Target, a cupredoxin domain-containing protein from unclassified Piscinibacter: METRTMMTTARHWVAALMALHTLPAQAGDHVVPQKGNAFAVKRLEIRVGDTVRFLNLDPVPHNAFSLSPGNPFDTKILTKGESRDISFDNPGIVDIECAIHPGMQMSIEVRR

Starting binder, a nanobody numbered sequentially along its chain: QVQLVESGGGLVQAGGSLRLSCAASGFTVGDYLMAWYRQAPGKEREWVAAIIPGIDVTKYADSVKGRFTISRDNAKNTVYLQMNSLKPEDTAVYYCYVLKGGEYWGQGTQVTVSA

Backbone model:
């Protein structure tokens, strides 16, 4: 009498649940942590229309801002655990810094 | 509706001082990144100074550092650029700027520094 059918069904469901939980981030999603008064990523390459989440993991406040042409932004102040999503809609080099901490910088290259 | 109106430009001798004002309406100046840019004849518009919302941190282009000061008066909803020790190379149209979802510019005010 067939117990194999139940085992096969259980494995199939576990794989489907694991696939849903392990799906790659949606196209265009990137996370840049801020820790130790630094961006954890110094150079990041993304595509036009991608979104970057700036996430403050420090106990002190940060922002991330840029006045680079084509993709200016300011996350505003992020306190510990806060994040802000920024969309990059134009190709180019985006020089990003924290206004609070000198030398806290990174760059993003936005490709077509 | 965002509106920025610059004033205070004029003719000044080298070594002199001017204070530019940018009166804002349609938003609160303390909530958004504000800046001054300038454009000299035949050159591209360039960033001069910025003030970061919430913390009053100021940033300056190297060419003006130590001579220019950006400031904000929230009660008057106005941003200033104090320009000291002016040089002929500071001659330009100066523009107020705000980053509020997008970029917004004032009409500009002429600063002319004579030798």

All structures and effects on binding were predicted by computation, and none was measured.

## Mutant 1: all three CDRs

Asp31→Glu + Ile52→Phe + Gly54→Tyr + Gly102→Arg was predicted to enhance affinity, and it became the parent sequence. In CDR1, Glu31 kept the backbone hydrogen bond to target Lys76. In CDR2, Phe52 lay against target Phe65 and Ala99 as isoleucine had, and Tyr54 took over from binder Pro53 against Lys76. Arg102 in CDR3 made no lasting contact, while binder Leu33 newly reached target Asp74. The aromatic rings may have covered the target more fully, but no single mutation could be credited.

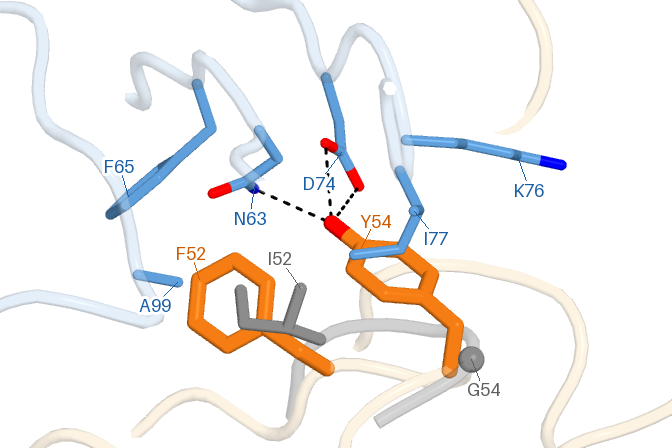
Ile52→Phe and Gly54→Tyr, with old side chains in gray, new ones in orange, and target Asn63, Phe65, Asp74, Lys76, Ile77 and Ala99 in blue. Only one of the repeated predictions is pictured each time, with dashes for its possible hydrogen bonds; a bond that most other predictions lack is treated as absent in the text.

## Mutant 2: position 50

With Ala50→Pro, binding was predicted to be looser, and the parent sequence was kept. Alanine at this CDR2 position had only grazed target Leu67, whereas proline rested against it. Binder Phe52 gained contact with target Asp74, but binder Leu33 and Val57 lost target Leu67 and Ala99, respectively. Proline restricts the backbone and lacks an amide hydrogen, so it may have displaced its neighbors.

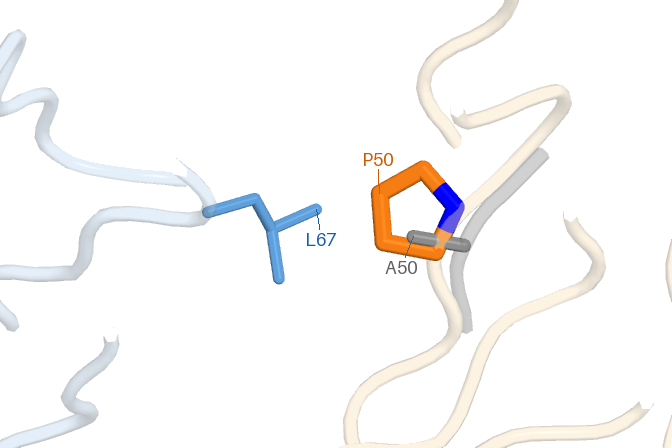
Ala50→Pro beside target Leu67.

## Mutant 3: position 54

Carrying Tyr54→Phe, the binder formed a stronger predicted interaction than the parent sequence, and the mutation was carried forward. Without its hydroxyl, the CDR2 ring only brushed target Lys76, and binder Pro53 regained its contact with that lysine. The gain may have reflected better seating of the loop, since residue 54 itself touched the target less.

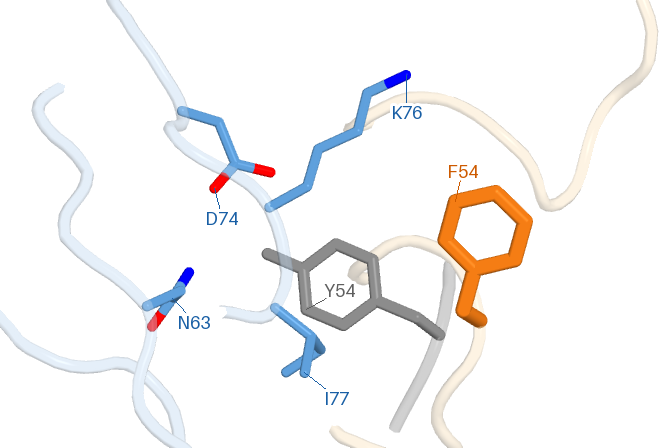
Tyr54→Phe with target Asn63, Asp74, Lys76 and Ile77.

## Mutant 4: position 103

Glu103→Arg was computed to be strongly destabilizing for binding and was dropped. The CDR3 arginine stayed against target Pro72 and added a hydrogen bond to the backbone of target Gly70. Binder Tyr37 and Ala50 gained contact with target Leu67, but binder Tyr97 shifted from Leu67 to Pro72, and binder Pro53 left target Lys76. The charge reversal thus appeared to rearrange the interface at a cost that the new contacts did not repay.

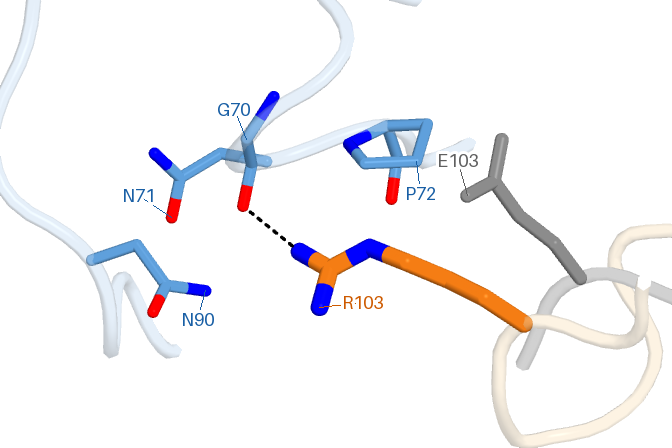
Glu103→Arg with target Gly70, Asn71, Pro72 and Asn90.

## Mutant 5: CDR1 and CDR2

The predicted outcome of Leu33→Lys + Phe52→Tyr + Ile55→Leu + Lys59→Leu was a large loss of binding, and the parent sequence stood. No reliable complex was obtained, so only the earlier contacts could be interpreted. Binder Lys33 put a charge where leucine had met target Phe65 and Leu67, and binder Leu59 could not retain the salt bridge to target Glu97. Either might have been costly, as might the changes at positions 52 and 55, which had also faced nonpolar target residues.

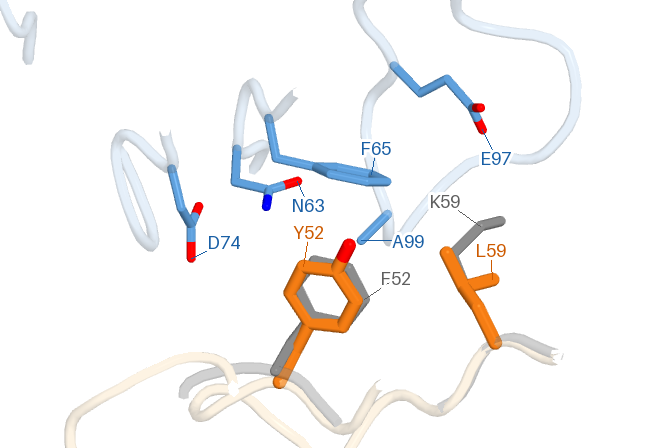
Phe52→Tyr and Lys59→Leu laid onto the earlier design's pose, with target Asn63, Phe65, Asp74, Glu97 and Ala99.

## Mutant 6: position 52

Phe52→Met greatly reduced predicted affinity and was not retained. Methionine still touched target Phe65 and Ala99, and the only loss elsewhere was between binder Leu33 and target Asp74. So small a change in contacts did not account for the size of the effect. A flexible chain may have fitted this site less well than a rigid, flat ring.

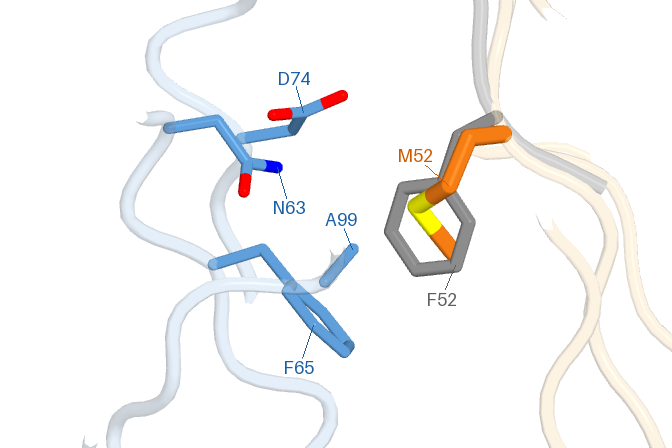
Phe52→Met with target Asn63, Phe65, Asp74 and Ala99.

## Mutant 7: position 99

The Leu99→Tyr mutant was expected to bind more loosely than the parent sequence and was set aside. In CDR3, tyrosine kept leucine's contacts with target Pro72 and Phe73 and extended to Asp74. Binder Tyr37 and Ala50 also engaged the target loop around Leu67. However, binder Leu33 lost target Phe65 and Leu67, and binder Pro53 lost target Lys76, suggesting that the larger side chain was accommodated at the expense of packing elsewhere.

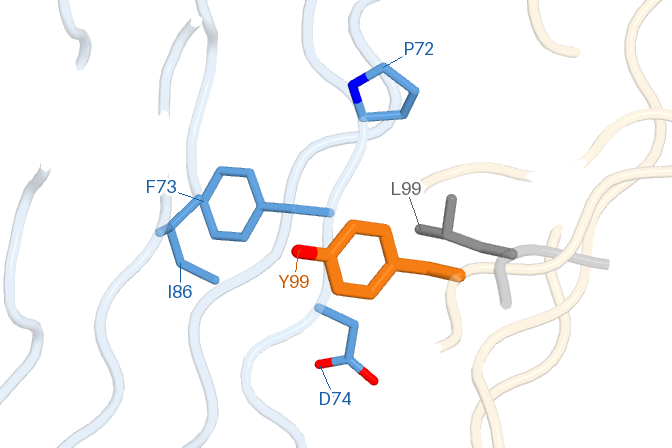
Leu99→Tyr with target Pro72, Phe73, Asp74 and Ile86.

## Mutant 8: position 52

With Phe52→Trp, the modelled interaction was far weaker than that of the parent sequence, which was kept. Tryptophan remained on target Phe65 and Ala99, but binder Leu33 separated from Phe65 and binder Pro53 from target Lys76. The indole was probably too bulky to let these neighbors settle. Together with the methionine result, this suggested that hydrophobicity alone was not enough here.

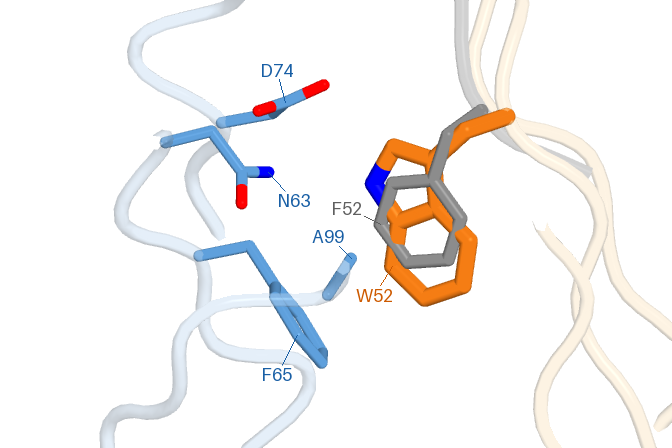
Phe52→Trp with target Asn63, Phe65, Asp74 and Ala99.

## Mutant 9: all three CDRs

Leu33→Trp + Phe52→Tyr + Val57→Ile + Leu99→Gly was predicted to destabilize binding severely and was discarded. The binder could not be placed on the target with confidence. The first three mutations enlarged side chains that had faced target Phe65 or Ala99, while the last removed the one that had covered target Pro72 and Phe73. Crowding in one place and a gap in another were plausible causes, but their effects could not be separated.

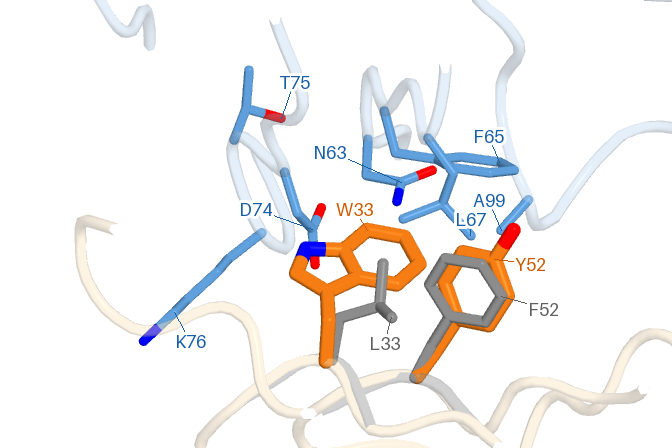
Leu33→Trp and Phe52→Tyr laid onto the earlier design's pose, with target residues including Phe65, Leu67, Asp74 and Ala99.

## Mutant 10: position 30

Gly30→Tyr improved predicted engagement of the target and gave the new parent sequence. Neither residue at this CDR1 position made persistent contact with the target, and the other contacts were unchanged, so they did not explain the gain. Replacing a flexible glycine may have steadied the loop that carried binder residues 31 to 33.

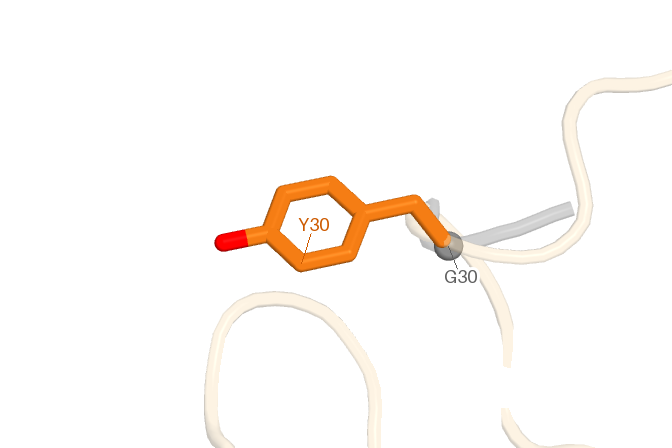
Gly30→Tyr, with no target residue close enough to be drawn.

## Mutant 11: CDR2 and CDR3

Phe52→Val + Tyr97→Leu + Leu99→Glu + Glu103→Phe sharply reduced computed affinity and was not carried forward. The binding geometry was uncertain. The mutations removed the aromatic rings that had met target Phe65, Ala99 and Leu67, put a carboxylate where leucine had met target Pro72 and Phe73, and replaced the glutamate beside Pro72 with a ring. Disrupted nonpolar packing was a reasonable explanation, although no one mutation could be singled out.

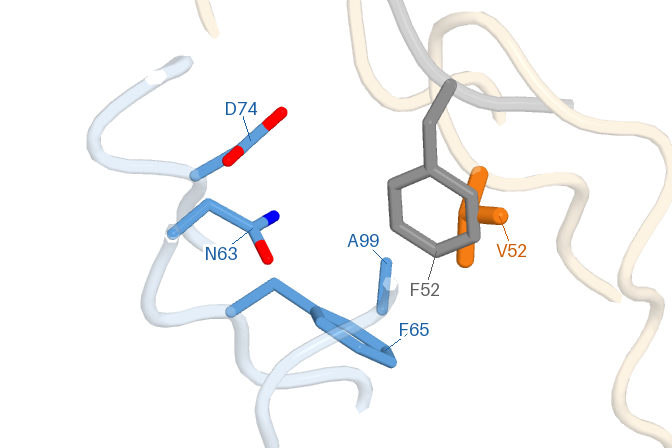
Phe52→Val with target Asn63, Phe65, Asp74 and Ala99.

## Mutant 12: position 99

Leu99→Phe made predicted binding much looser, leaving the parent sequence in place. Phenylalanine touched target Pro72 and Phe73 as leucine had, yet binder Leu33 and Tyr97 both came away from target Leu67. As with tyrosine, a ring here seemed to disturb neighboring packing. The contacts did not show why phenylalanine carried the larger penalty.

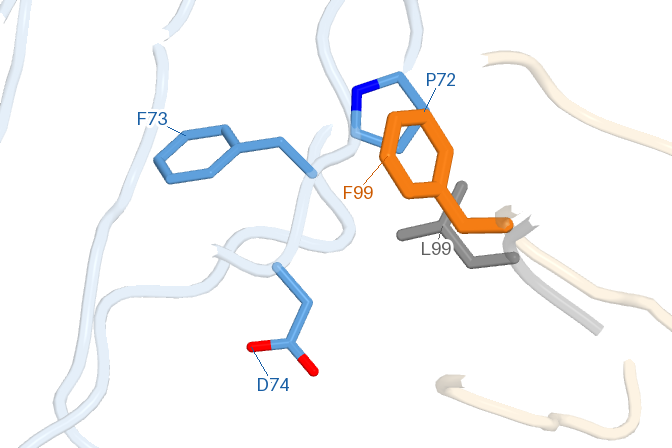
Leu99→Phe with target Pro72, Phe73 and Asp74.

## Mutant 13: all three CDRs

Carrying Tyr32→Leu + Phe52→Tyr + Pro53→Asp + Tyr97→Phe, the binder formed a far weaker predicted interaction, and the parent sequence was retained. Binder Tyr52 hydrogen-bonded to target Asn63 and Asp74 but lost Phe65. Binder Asp53 formed a salt bridge with target Lys76 while lying near the like charge of Asp74. Binder Leu32 only skimmed Lys76, where tyrosine had packed, and binder Phe97 met target Pro72 instead of Leu67. Binder Leu33, Ile55 and Val57 also lost contacts. The new polar bonds apparently did not offset the lost packing and possible repulsion.

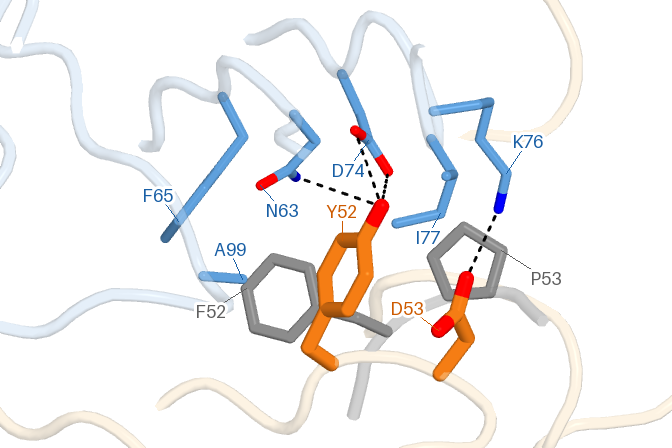
Phe52→Tyr and Pro53→Asp with target Asn63, Phe65, Asp74, Lys76, Ile77 and Ala99.

## Mutant 14: position 52

Phe52→Gly was modelled as highly destabilizing for binding and was rejected. No dependable arrangement of the complex emerged. Glycine offered no side chain to target Phe65 and Ala99 and may also have loosened CDR2. This single mutation supported the inference that the phenyl ring helped anchor the interface.

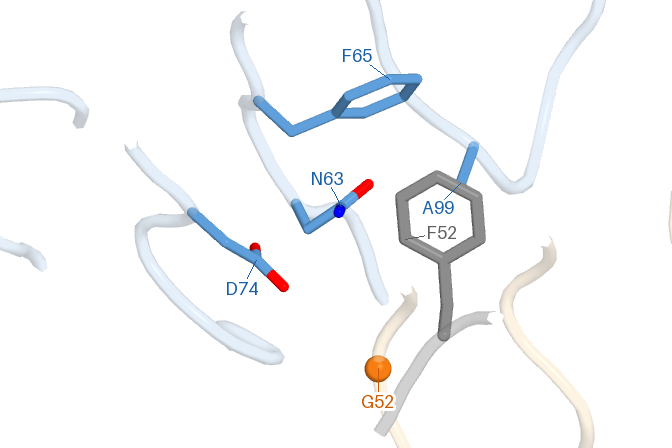
Phe52→Gly with target Asn63, Phe65, Asp74 and Ala99.

## Mutant 15: position 99

The computed outcome of Leu99→His was a large loss of engagement, so leucine was kept. Histidine stayed on target Phe73 and hydrogen-bonded to the backbone of target Asp74, but gave up Pro72. Binder Tyr37 gained target Leu67 and Pro69, while binder Leu33, Pro53 and Ile55 lost target Leu67, Lys76 and Ile77, respectively. Every ring tried at position 99 had separated Leu33 from Leu67, suggesting that leucine's branched shape mattered.

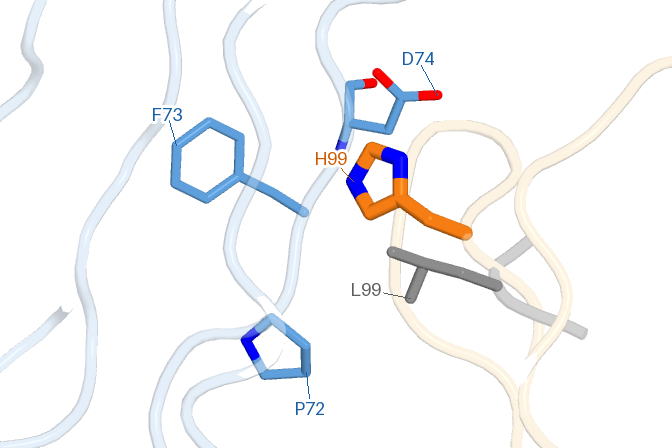
Leu99→His with target Pro72, Phe73 and Asp74.

## Mutant 16: position 97

Tyr97→Leu lowered predicted affinity greatly and was dropped. The shorter CDR3 side chain met target Pro72 instead of Leu67, which binder Tyr37 and Ala50 now contacted. In CDR2, Pro53 lost target Lys76, and Ile55 lost target Ile77 and Ile100. These effects on another loop suggested that Tyr97 helped set the orientation of the whole binder.

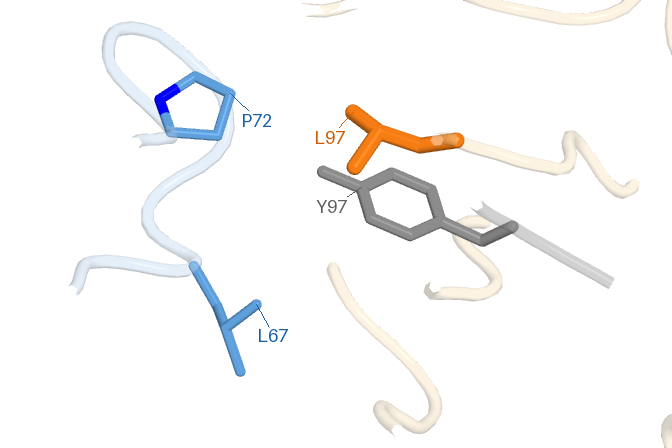
Tyr97→Leu with target Leu67 and Pro72.

## Mutant 17: position 33

With Leu33→Asn, binding was expected to be far looser, and the parent sequence was unchanged. The complex could not be modelled reliably. This CDR1 leucine had spanned target Phe65, Leu67 and Asp74. Asparagine is similarly branched but polar, so it was probably a poor partner for that largely hydrophobic surface.

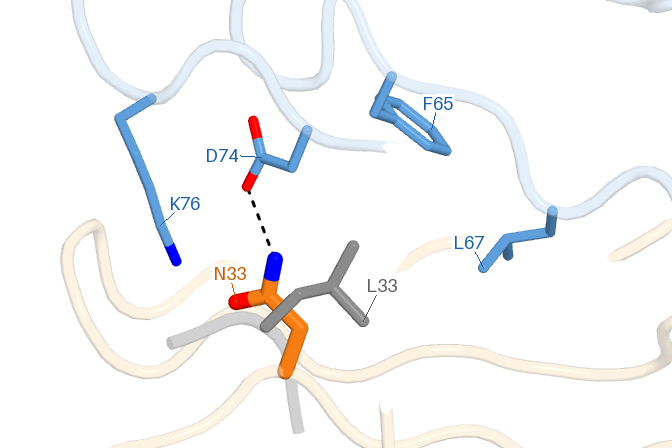
Leu33→Asn with target Phe65, Leu67, Asp74 and Lys76.

## Mutant 18: CDR1 and CDR2

Glu31→Gly + Tyr32→Gly + Pro53→Asp + Lys59→Phe was predicted to be strongly destabilizing for binding and was not kept. The binder's position on the target was unresolved. The first three mutations altered residues that had surrounded target Lys76, and the last removed the charge that had paired with target Glu97. Adding glycines and removing a proline may also have made the loops more mobile, but the individual contributions remained unknown.

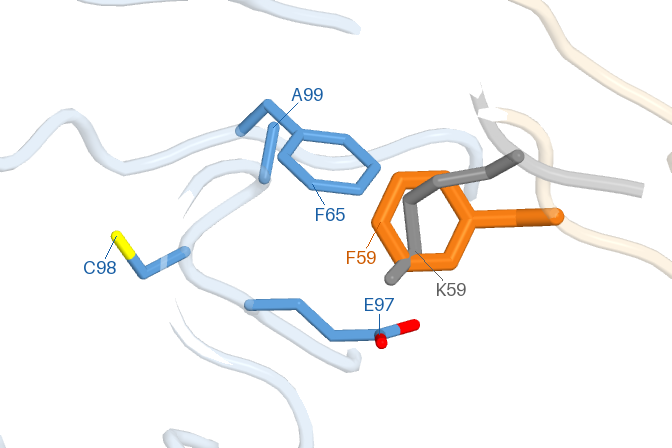
Lys59→Phe with target Phe65, Glu97, Cys98 and Ala99.

## Mutant 19: position 32

Tyr32→Ala brought a loss in predicted engagement, and the parent sequence was retained. The CDR1 tyrosine had rested against target Lys76, whereas alanine made no stable contact. Nothing else changed at the interface, so the penalty most likely came from removing the ring from beside the lysine.

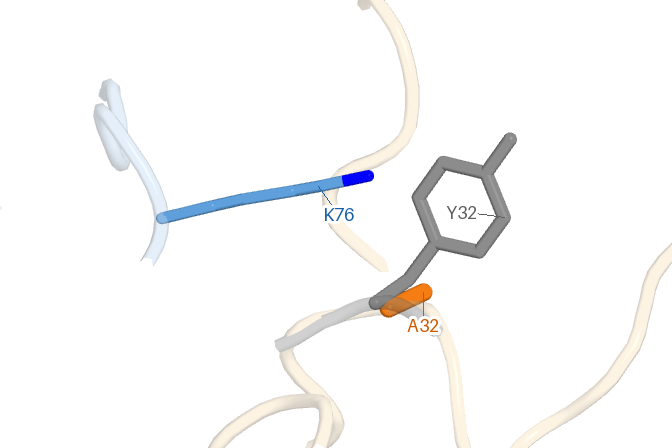
Tyr32→Ala beside target Lys76.

## Final design and target preferences

The best design was mutant 10, which was predicted to bind far better than the starting nanobody and had a confidently modelled interface. It differed from the start by Gly30→Tyr + Asp31→Glu + Ile52→Phe + Gly54→Phe + Gly102→Arg.

Final sequence: QVQLVESGGGLVQAGGSLRLSCAASGFTVYEYLMAWYRQAPGKEREWVAAIFPFIDVTKYADSVKGRFTISRDNAKNTVYLQMNSLKPEDTAVYYCYVLKGREYWGQGTQVTVSA

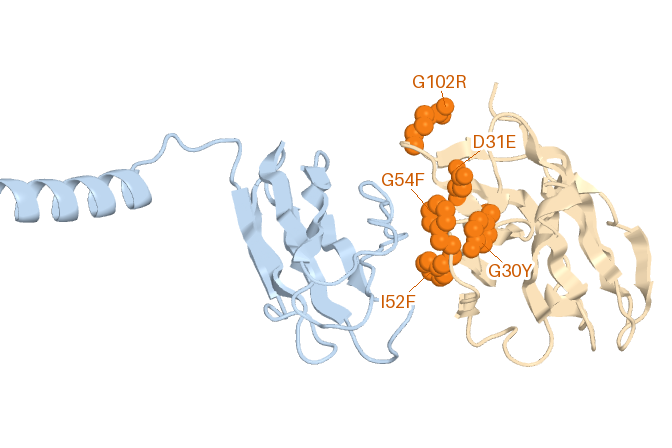
The final complex, with the target in pale blue, the binder in pale orange and the side chains that differ from the start as orange spheres.

The predictions favored closely fitted nonpolar packing on the target's loop residues Phe65, Leu67, Pro72, Phe73 and Ala99. Single mutations pointed to four binder positions as the main supports: phenylalanine at 52, preferred over smaller, larger or more flexible side chains; leucine at 33 over polar asparagine; leucine at 99 over rings; and tyrosine at 97 over the shorter leucine. Binder Trp47, Ile55 and Val57 extended this surface but were not tested individually.

Around that core, the predictions favored binder Tyr32 against target Lys76, and glutamate over arginine at binder position 103. Binder Pro53 beside Lys76 and binder Lys59, paired with target Glu97, were replaced only in unfavorable combinations, so their own importance was less certain. The gains traceable to single mutations came from aromatic residues with little or no target contact, binder Tyr30 and Phe54.

The predictions disfavored resizing the core side chains of the final design, making them polar or charged, and placing proline at binder position 50. They also disfavored trading packing for polar bonds: every mutant that gained a hydrogen bond or salt bridge also lost existing packing and was predicted to bind more weakly.